Variants of a minibinder against a fibronectin type-III domain of human usherin

The starting design was a 70-residue minibinder that paired its third strand with a strand of the target, a fibronectin type-III domain of human usherin, and laid its first helix on the neighbouring surface. All structures and binding changes described here were computed, and none was checked by measurement.

Target sequence: GVSPPTWTKIDNLEDTIVLNWRKPIQSNGPIIYYILLRNGIERFRGTSLSFSDKEGIQPFQEYSYQLKACTVAGCATSSKVVAATTQGV

Starting design: SEYRRRLLATIAFFTRKFLKRVGKNARLSVKPHDDGTVNIELHGPDEIKDFNVPRSDAEAAAEAVRRELQ

Modelled complex:
Amino acid sequence: GVSPPTWTKIDNLEDTIVLNWRKPIQSNGPIIYYILLRNGIERFRGTSLSFSDKEGIQPFQEYSYQLKACTVAGCATSSKVVAATTQGV
Amino acid sequence: SEYRRRLLATIAFFTRKFLKRVGKNARLSVKPHDDGTVNIELHGPDEIKDFNVPRSDAEAAAEAVRRELQ
């Protein structure tokens, strides 16, 4: 099967959250794409291992992210990570 | 400094909010990076709360989280 992708680094800025991850340790076949969900809504789909989420991000707000790594055999979902932007200065 | 005060207050506020949601059995993990920052992670059963801070603030940030865990 496919093991979940793993978050490597998440940067929390005032107006941006930058998410970085690595490929699943175990997969049956190549990763076709990743799907990044913010509060359950797709923000990114593609083959990169990073996404800079800026659209609709407000300061001092919490956002929930999940990541799916998909092969022809199906998708595995990361743990949900909750990130927060900083207060505006 | 005002920056550090705001950072620690933000960490405390969102840590408390997270712990109300998942309970105080969350596990603290500290993950330094080569770029001079540190991720401070609280692992609940189904979700992780994450903060990214400069290394110079990491000990204070981790302590702020630890206080909420008691």

On the binder's helix, T10, F13 and F14 gathered around target F60, while R6 reached target G88 and K17 paired with target E62. Binder I48 and D50 made the backbone hydrogen bonds between the paired strands. Nearby, binder H33, D35, N39 and N52 met the target stretch from K9 to D11.

Trial 1. N52K replaced a third-strand asparagine that rested against target D11. The binder bearing N52K was predicted to engage the target less tightly than the starting design, which remained the current lead. The variant could not be placed reliably, so no contacts explained the loss.

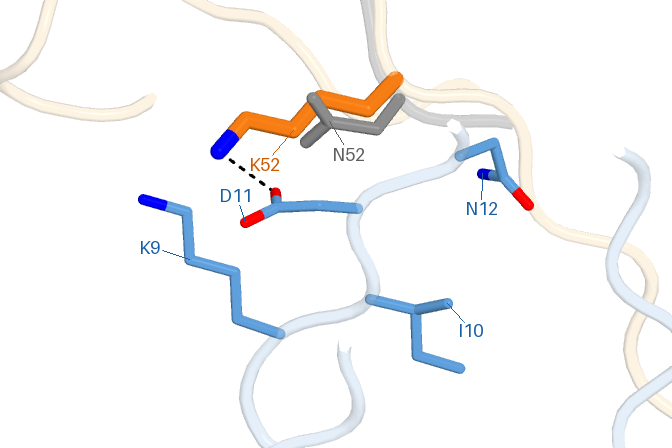
N52K beside target K9, I10, D11 and N12, with the old side chain gray, the new one orange and target residues blue. Here and below, any dashes link polar atoms that lie close in one sampled model; the text goes by what most predictions agree on, which may be fewer bonds.

Trial 2. R6E reversed the charge of a helix residue that hydrogen-bonded to the backbone of target G88. Set against the current lead, the variant was a weaker predicted binder and was dropped. Its placement was uncertain, but a glutamate side chain cannot donate that hydrogen bond, which may have mattered.

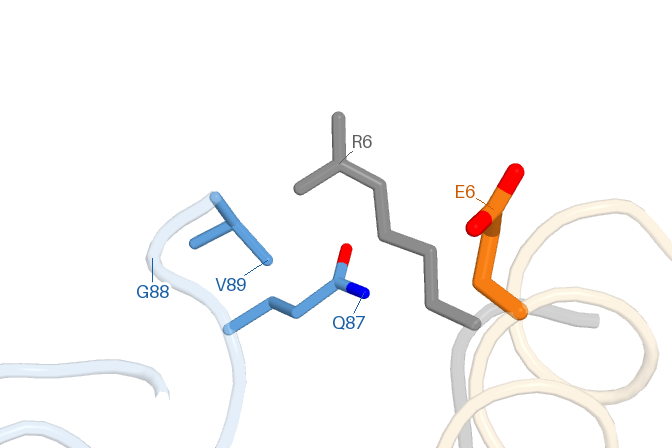
R6E, laid onto the earlier design's pose, near target Q87, G88 and V89.

Trial 3. F14N+K49V changed the helix and the third strand. Binder F14 had touched target F60, E62 and A84, while binder K49 had formed a salt bridge with target E62 and leaned on V82. The pair was predicted to hurt binding and was not kept. No dependable complex emerged. Losing the aromatic ring was a plausible cause, though the edits could not be separated.

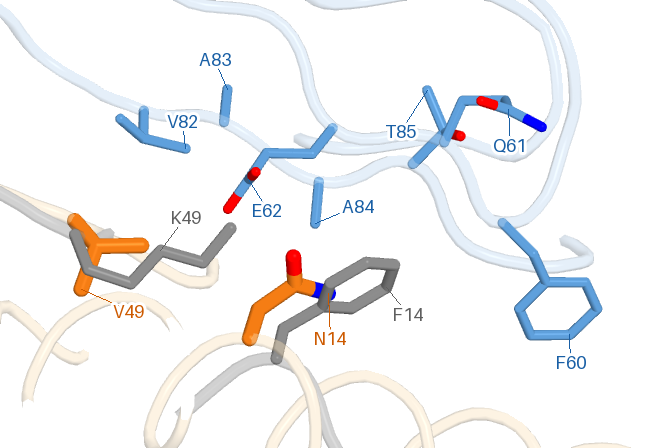
F14N+K49V with target F60 to E62 and V82 to T85.

Trial 4. R6H+I48V altered the helix arginine at target G88 and shortened the strand isoleucine that lay against target V81. The binder bearing both was predicted to hold the target less tightly than the current lead, which stayed. Its position was unresolved. Either shorter side chain may have fallen short of its partner.

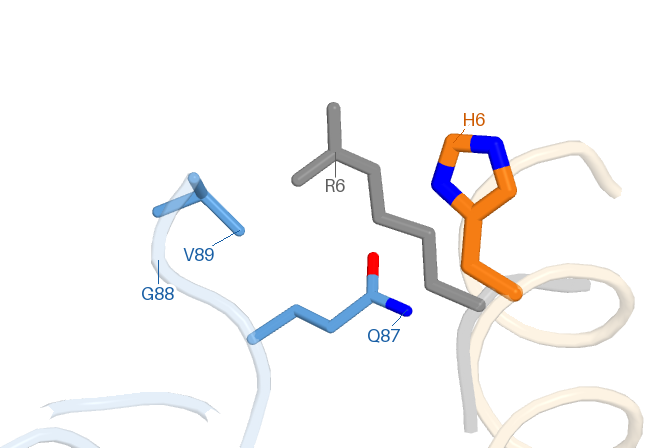
R6H, laid onto the earlier design's pose, near target Q87, G88 and V89.

Trial 5. I48Y replaced the same isoleucine, which touched target V81 and made backbone hydrogen bonds with target K80 and V82. The variant was a far stronger predicted binder and became the current lead. Y48 kept those contacts and reached target W7, while binder N52 gained a hydrogen bond to the backbone of target I10. In this background, the larger ring probably covered nonpolar surface that had been left open.

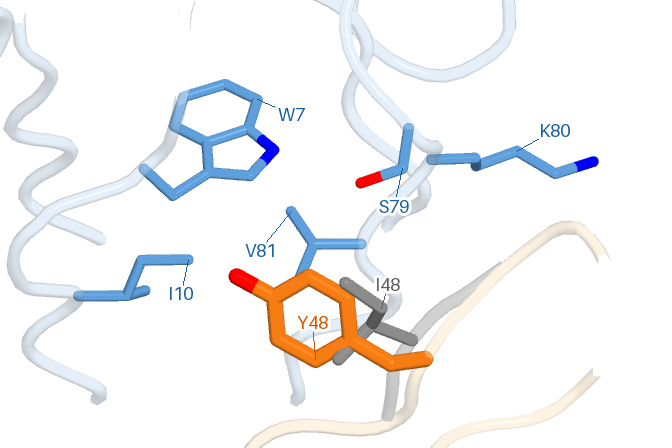
I48Y with target W7, I10, S79, K80 and V81.

Trial 6. F14L exchanged the helix ring that sat among target F60, Q61, E62 and A84 for a branched aliphatic side chain. The edit was predicted to hurt binding badly and was discarded. No reliable arrangement was found. Since leucine is also nonpolar, the site seemed to depend on shape as well as hydrophobicity.

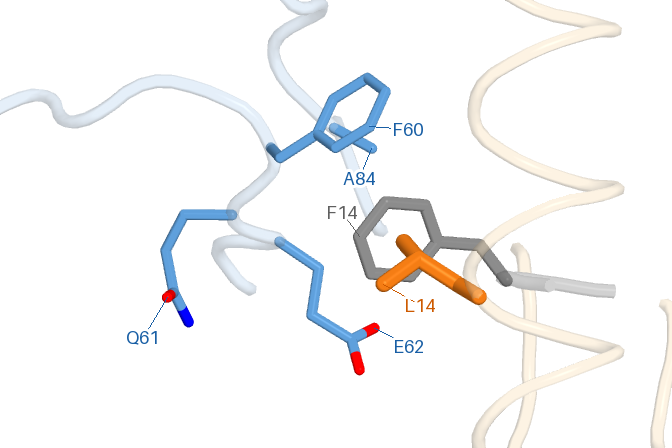
F14L with target F60, Q61, E62 and A84.

Trial 7. K17R+D50M changed the helix lysine salt-bridged to target E62 and the strand aspartate beside target I10. The binder bearing both was predicted to engage the target more tightly and became the current lead. M50 kept its backbone pairing and lay against target K9 and I10. R17 only grazed target E62, and binder R21 took over the salt bridge. Binder N39 moved its hydrogen bond from target I10 to T8, and binder N52 left target I10 and D11 for K9. Methionine plausibly suited the nonpolar I10 better than aspartate, but neither edit was tested alone.

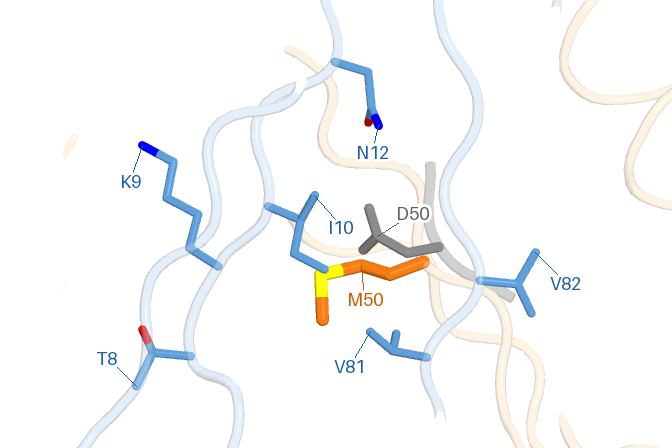
D50M with target T8, K9, I10, N12, V81 and V82.

Trial 8. R6Q+F13W changed two helix residues: R6 had bonded to the backbone of target G88 and touched V89, and F13 had rested on target F60. Set against the current lead, the variant was a far weaker predicted binder and was dropped. Q6 merely brushed target Q87, while W13 still met F60. The lost arginine contacts, the bulkier ring or both could have been responsible.

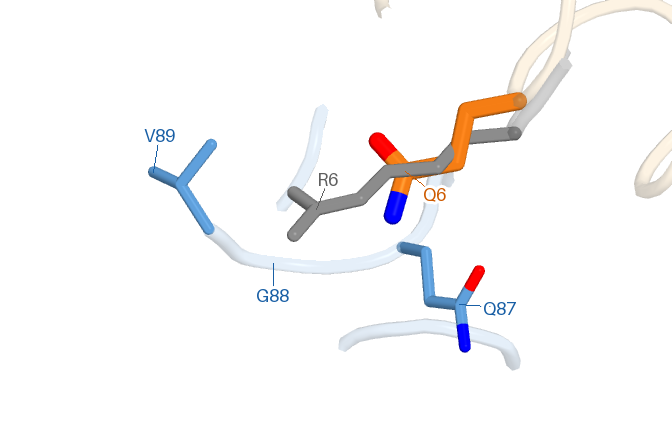
R6Q near target Q87, G88 and V89.

Trial 9. Y48I put isoleucine back in place of the tyrosine, which now touched target W7, S79 and V81. Predicted binding was about unchanged, and the current lead kept Y48. I48 retained only the backbone pairing. Binder M50 shifted from target K9 to V81, binder F51 met target A84, and binder K49 lost target E62 and V82. The methionine, absent in trial 5, may have helped make up for the missing ring.

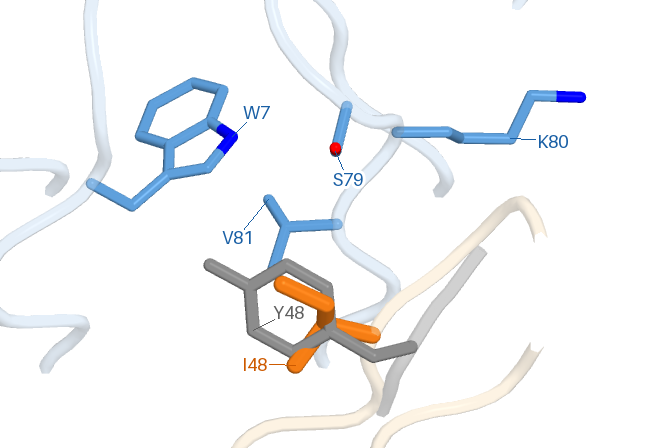
Y48I with target W7, S79, K80 and V81.

Trial 10. R6L+K49L replaced the helix arginine at target G88 and V89 and the strand lysine at target E62 and V82. The binder bearing both leucines was predicted to engage the target far more tightly and became the current lead. L6 rested on target V89, and L49 on target V82, which binder F18 now also reached. Nonpolar contact with these valines apparently outweighed the lost hydrogen bond and salt bridge, though each edit's share was unknown.

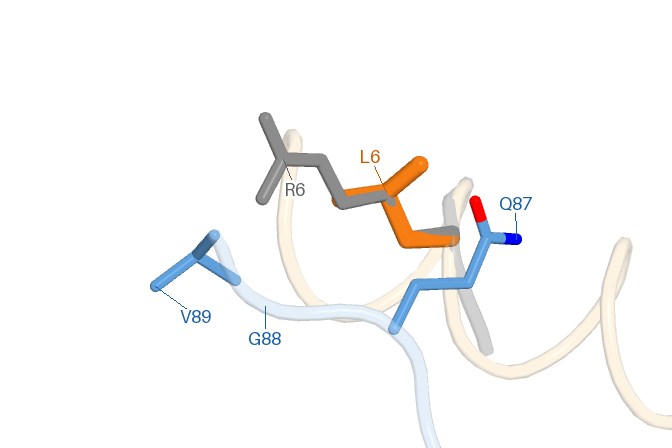
R6L near target Q87, G88 and V89.

Trial 11. F14Y added a hydroxyl to the helix ring lying against target F60, Q61, E62 and A84. Compared with the current lead, the variant was a far weaker predicted binder and was set aside. Y14 kept those contacts and hydrogen-bonded to the backbone of target F60 and Q61, while binder F18 lost target V82. The new bonds may not have repaid the cost of fitting the hydroxyl and stripping its water.

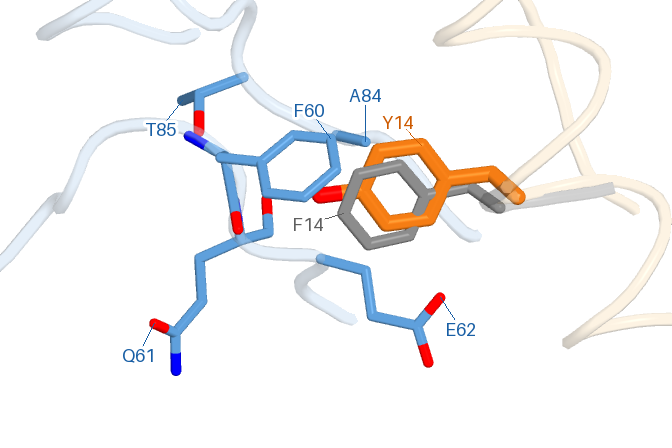
F14Y with target F60, Q61, E62, A84 and T85.

Trial 12. Y48V put a small branched residue where the strand tyrosine covered target W7, S79 and V81. The edit made little difference to predicted binding, so Y48 stayed. The backbone pairing held, binder F18 lost target V82, and binder M50 again traded target K9 for V81. This supported the idea that, with methionine nearby, the size of side chain 48 mattered little.

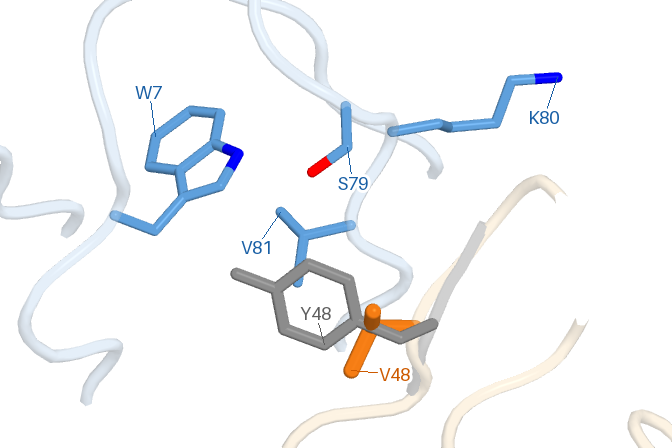
Y48V with target W7, S79, K80 and V81.

Trial 13. F18I replaced a helix phenylalanine that touched target V82. The binder bearing F18I was predicted to engage the target about as tightly as the current lead, which was retained. I18 made no lasting contact with the target. The ring's contribution was probably peripheral, with binder L49 already covering that valine.

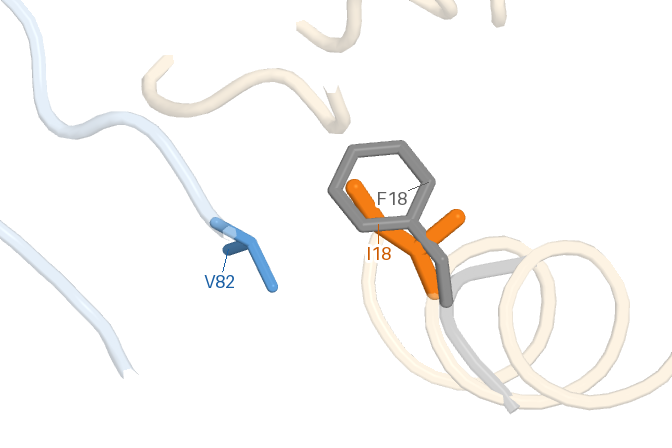
F18I beside target V82.

Trial 14. F14R+M50I changed the helix ring at target F60, Q61, E62 and A84 and the strand methionine at target K9 and I10. Set against the current lead, the variant was a far weaker predicted binder and was not kept. It had no trustworthy placement. A charged residue at position 14 was a likely burden, but M50I may also have contributed.

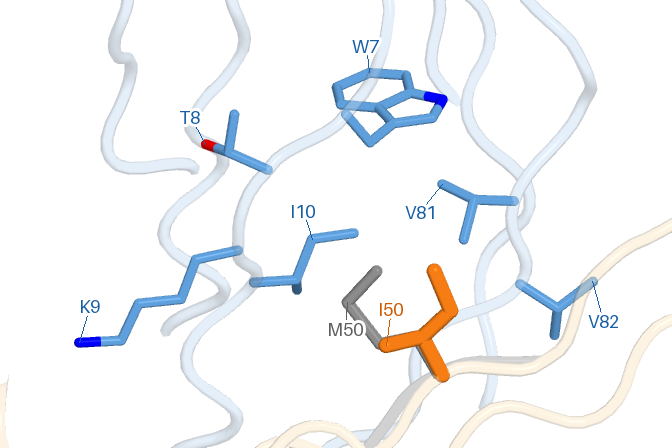
M50I, laid onto the earlier design's pose, with target W7 to I10, V81 and V82.

Trial 15. F14W+N39K enlarged the ring beside target F60 and replaced the second-strand asparagine bonded to the backbone of target T8. The pair was predicted to hurt binding greatly and was dropped. Both new residues kept their predecessors' partners, but binder T10, M50 and N52 lost contacts with target Q87, K9 and N12, respectively. The larger ring may have nudged the binder out of position, although an effect of K39 could not be excluded.

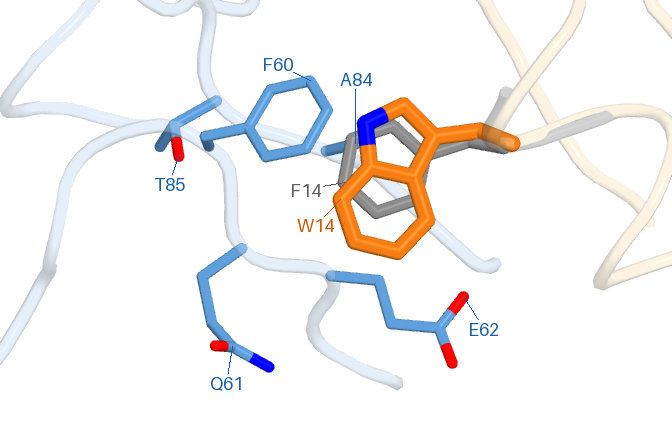
F14W with target F60, Q61, E62, A84 and T85.

Trial 16. L6E+N52Y replaced the helix leucine on target V89 and the strand asparagine that touched target K9 and bonded through its backbone to target N12. The binder bearing both was predicted to hold the target far less tightly than the current lead, which stayed. E6 scarcely reached target Q87, and Y52 lay against target D11 and N12. Binder T10 lost its bond to target Q87, binder F18 left target V82, binder N39 switched back to target I10, and binder M50 gained target A83. Glutamate at position 6 was a likely cause given trial 2, though it was not isolated here.

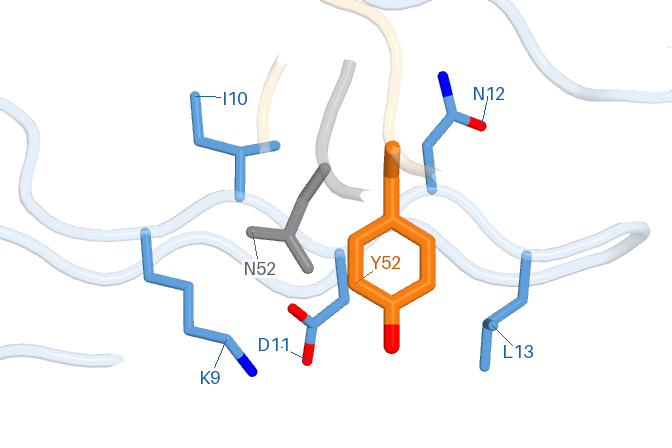
N52Y with target K9, I10, D11, N12 and L13.

The best design overall came from trial 10. It carried R6L+K17R+I48Y+K49L+D50M, had a confidently modelled interface, and was predicted to bind far more strongly than the start.

Final design: SEYRRLLLATIAFFTRRFLKRVGKNARLSVKPHDDGTVNIELHGPDEYLMFNVPRSDAEAAAEAVRRELQ

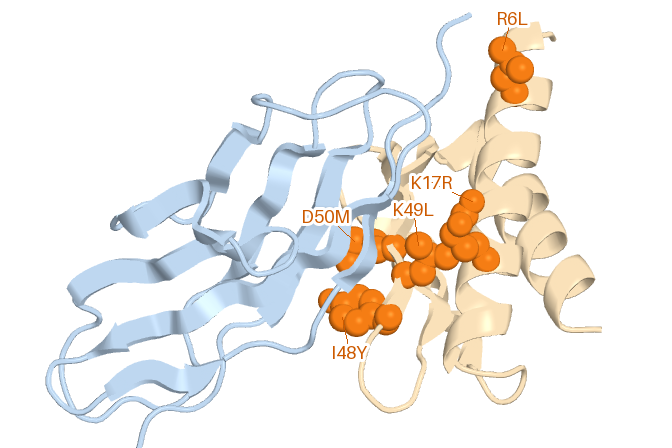
The final complex, with the target pale blue, the binder pale orange and side chains that differ from the start as orange spheres.

The predictions favored a binder that paired the backbone of positions 48 and 50 with target K80 and V82 and set a helix against target F60. The clearest preference was phenylalanine at binder position 14. Leucine and tyrosine each cost much predicted binding, and asparagine, arginine and tryptophan appeared only in losing pairs.

Around that core, the predictions favored nonpolar side chains, each introduced alongside another edit: leucine at binder position 6 for target V89, leucine at 49 for target V82, and methionine at 50 for target K9 and I10. Tyrosine at 48 helped greatly at first, but isoleucine or valine did about as well in later designs carrying M50, and position 18 tolerated isoleucine. The final model also held salt bridges from binder R21 to target E62 and from binder D35 to target K9, neither tested directly. The predictions argued against replacing F14, against glutamate at position 6 and lysine at 52, and against assuming that extra hydrogen bonds meant tighter binding.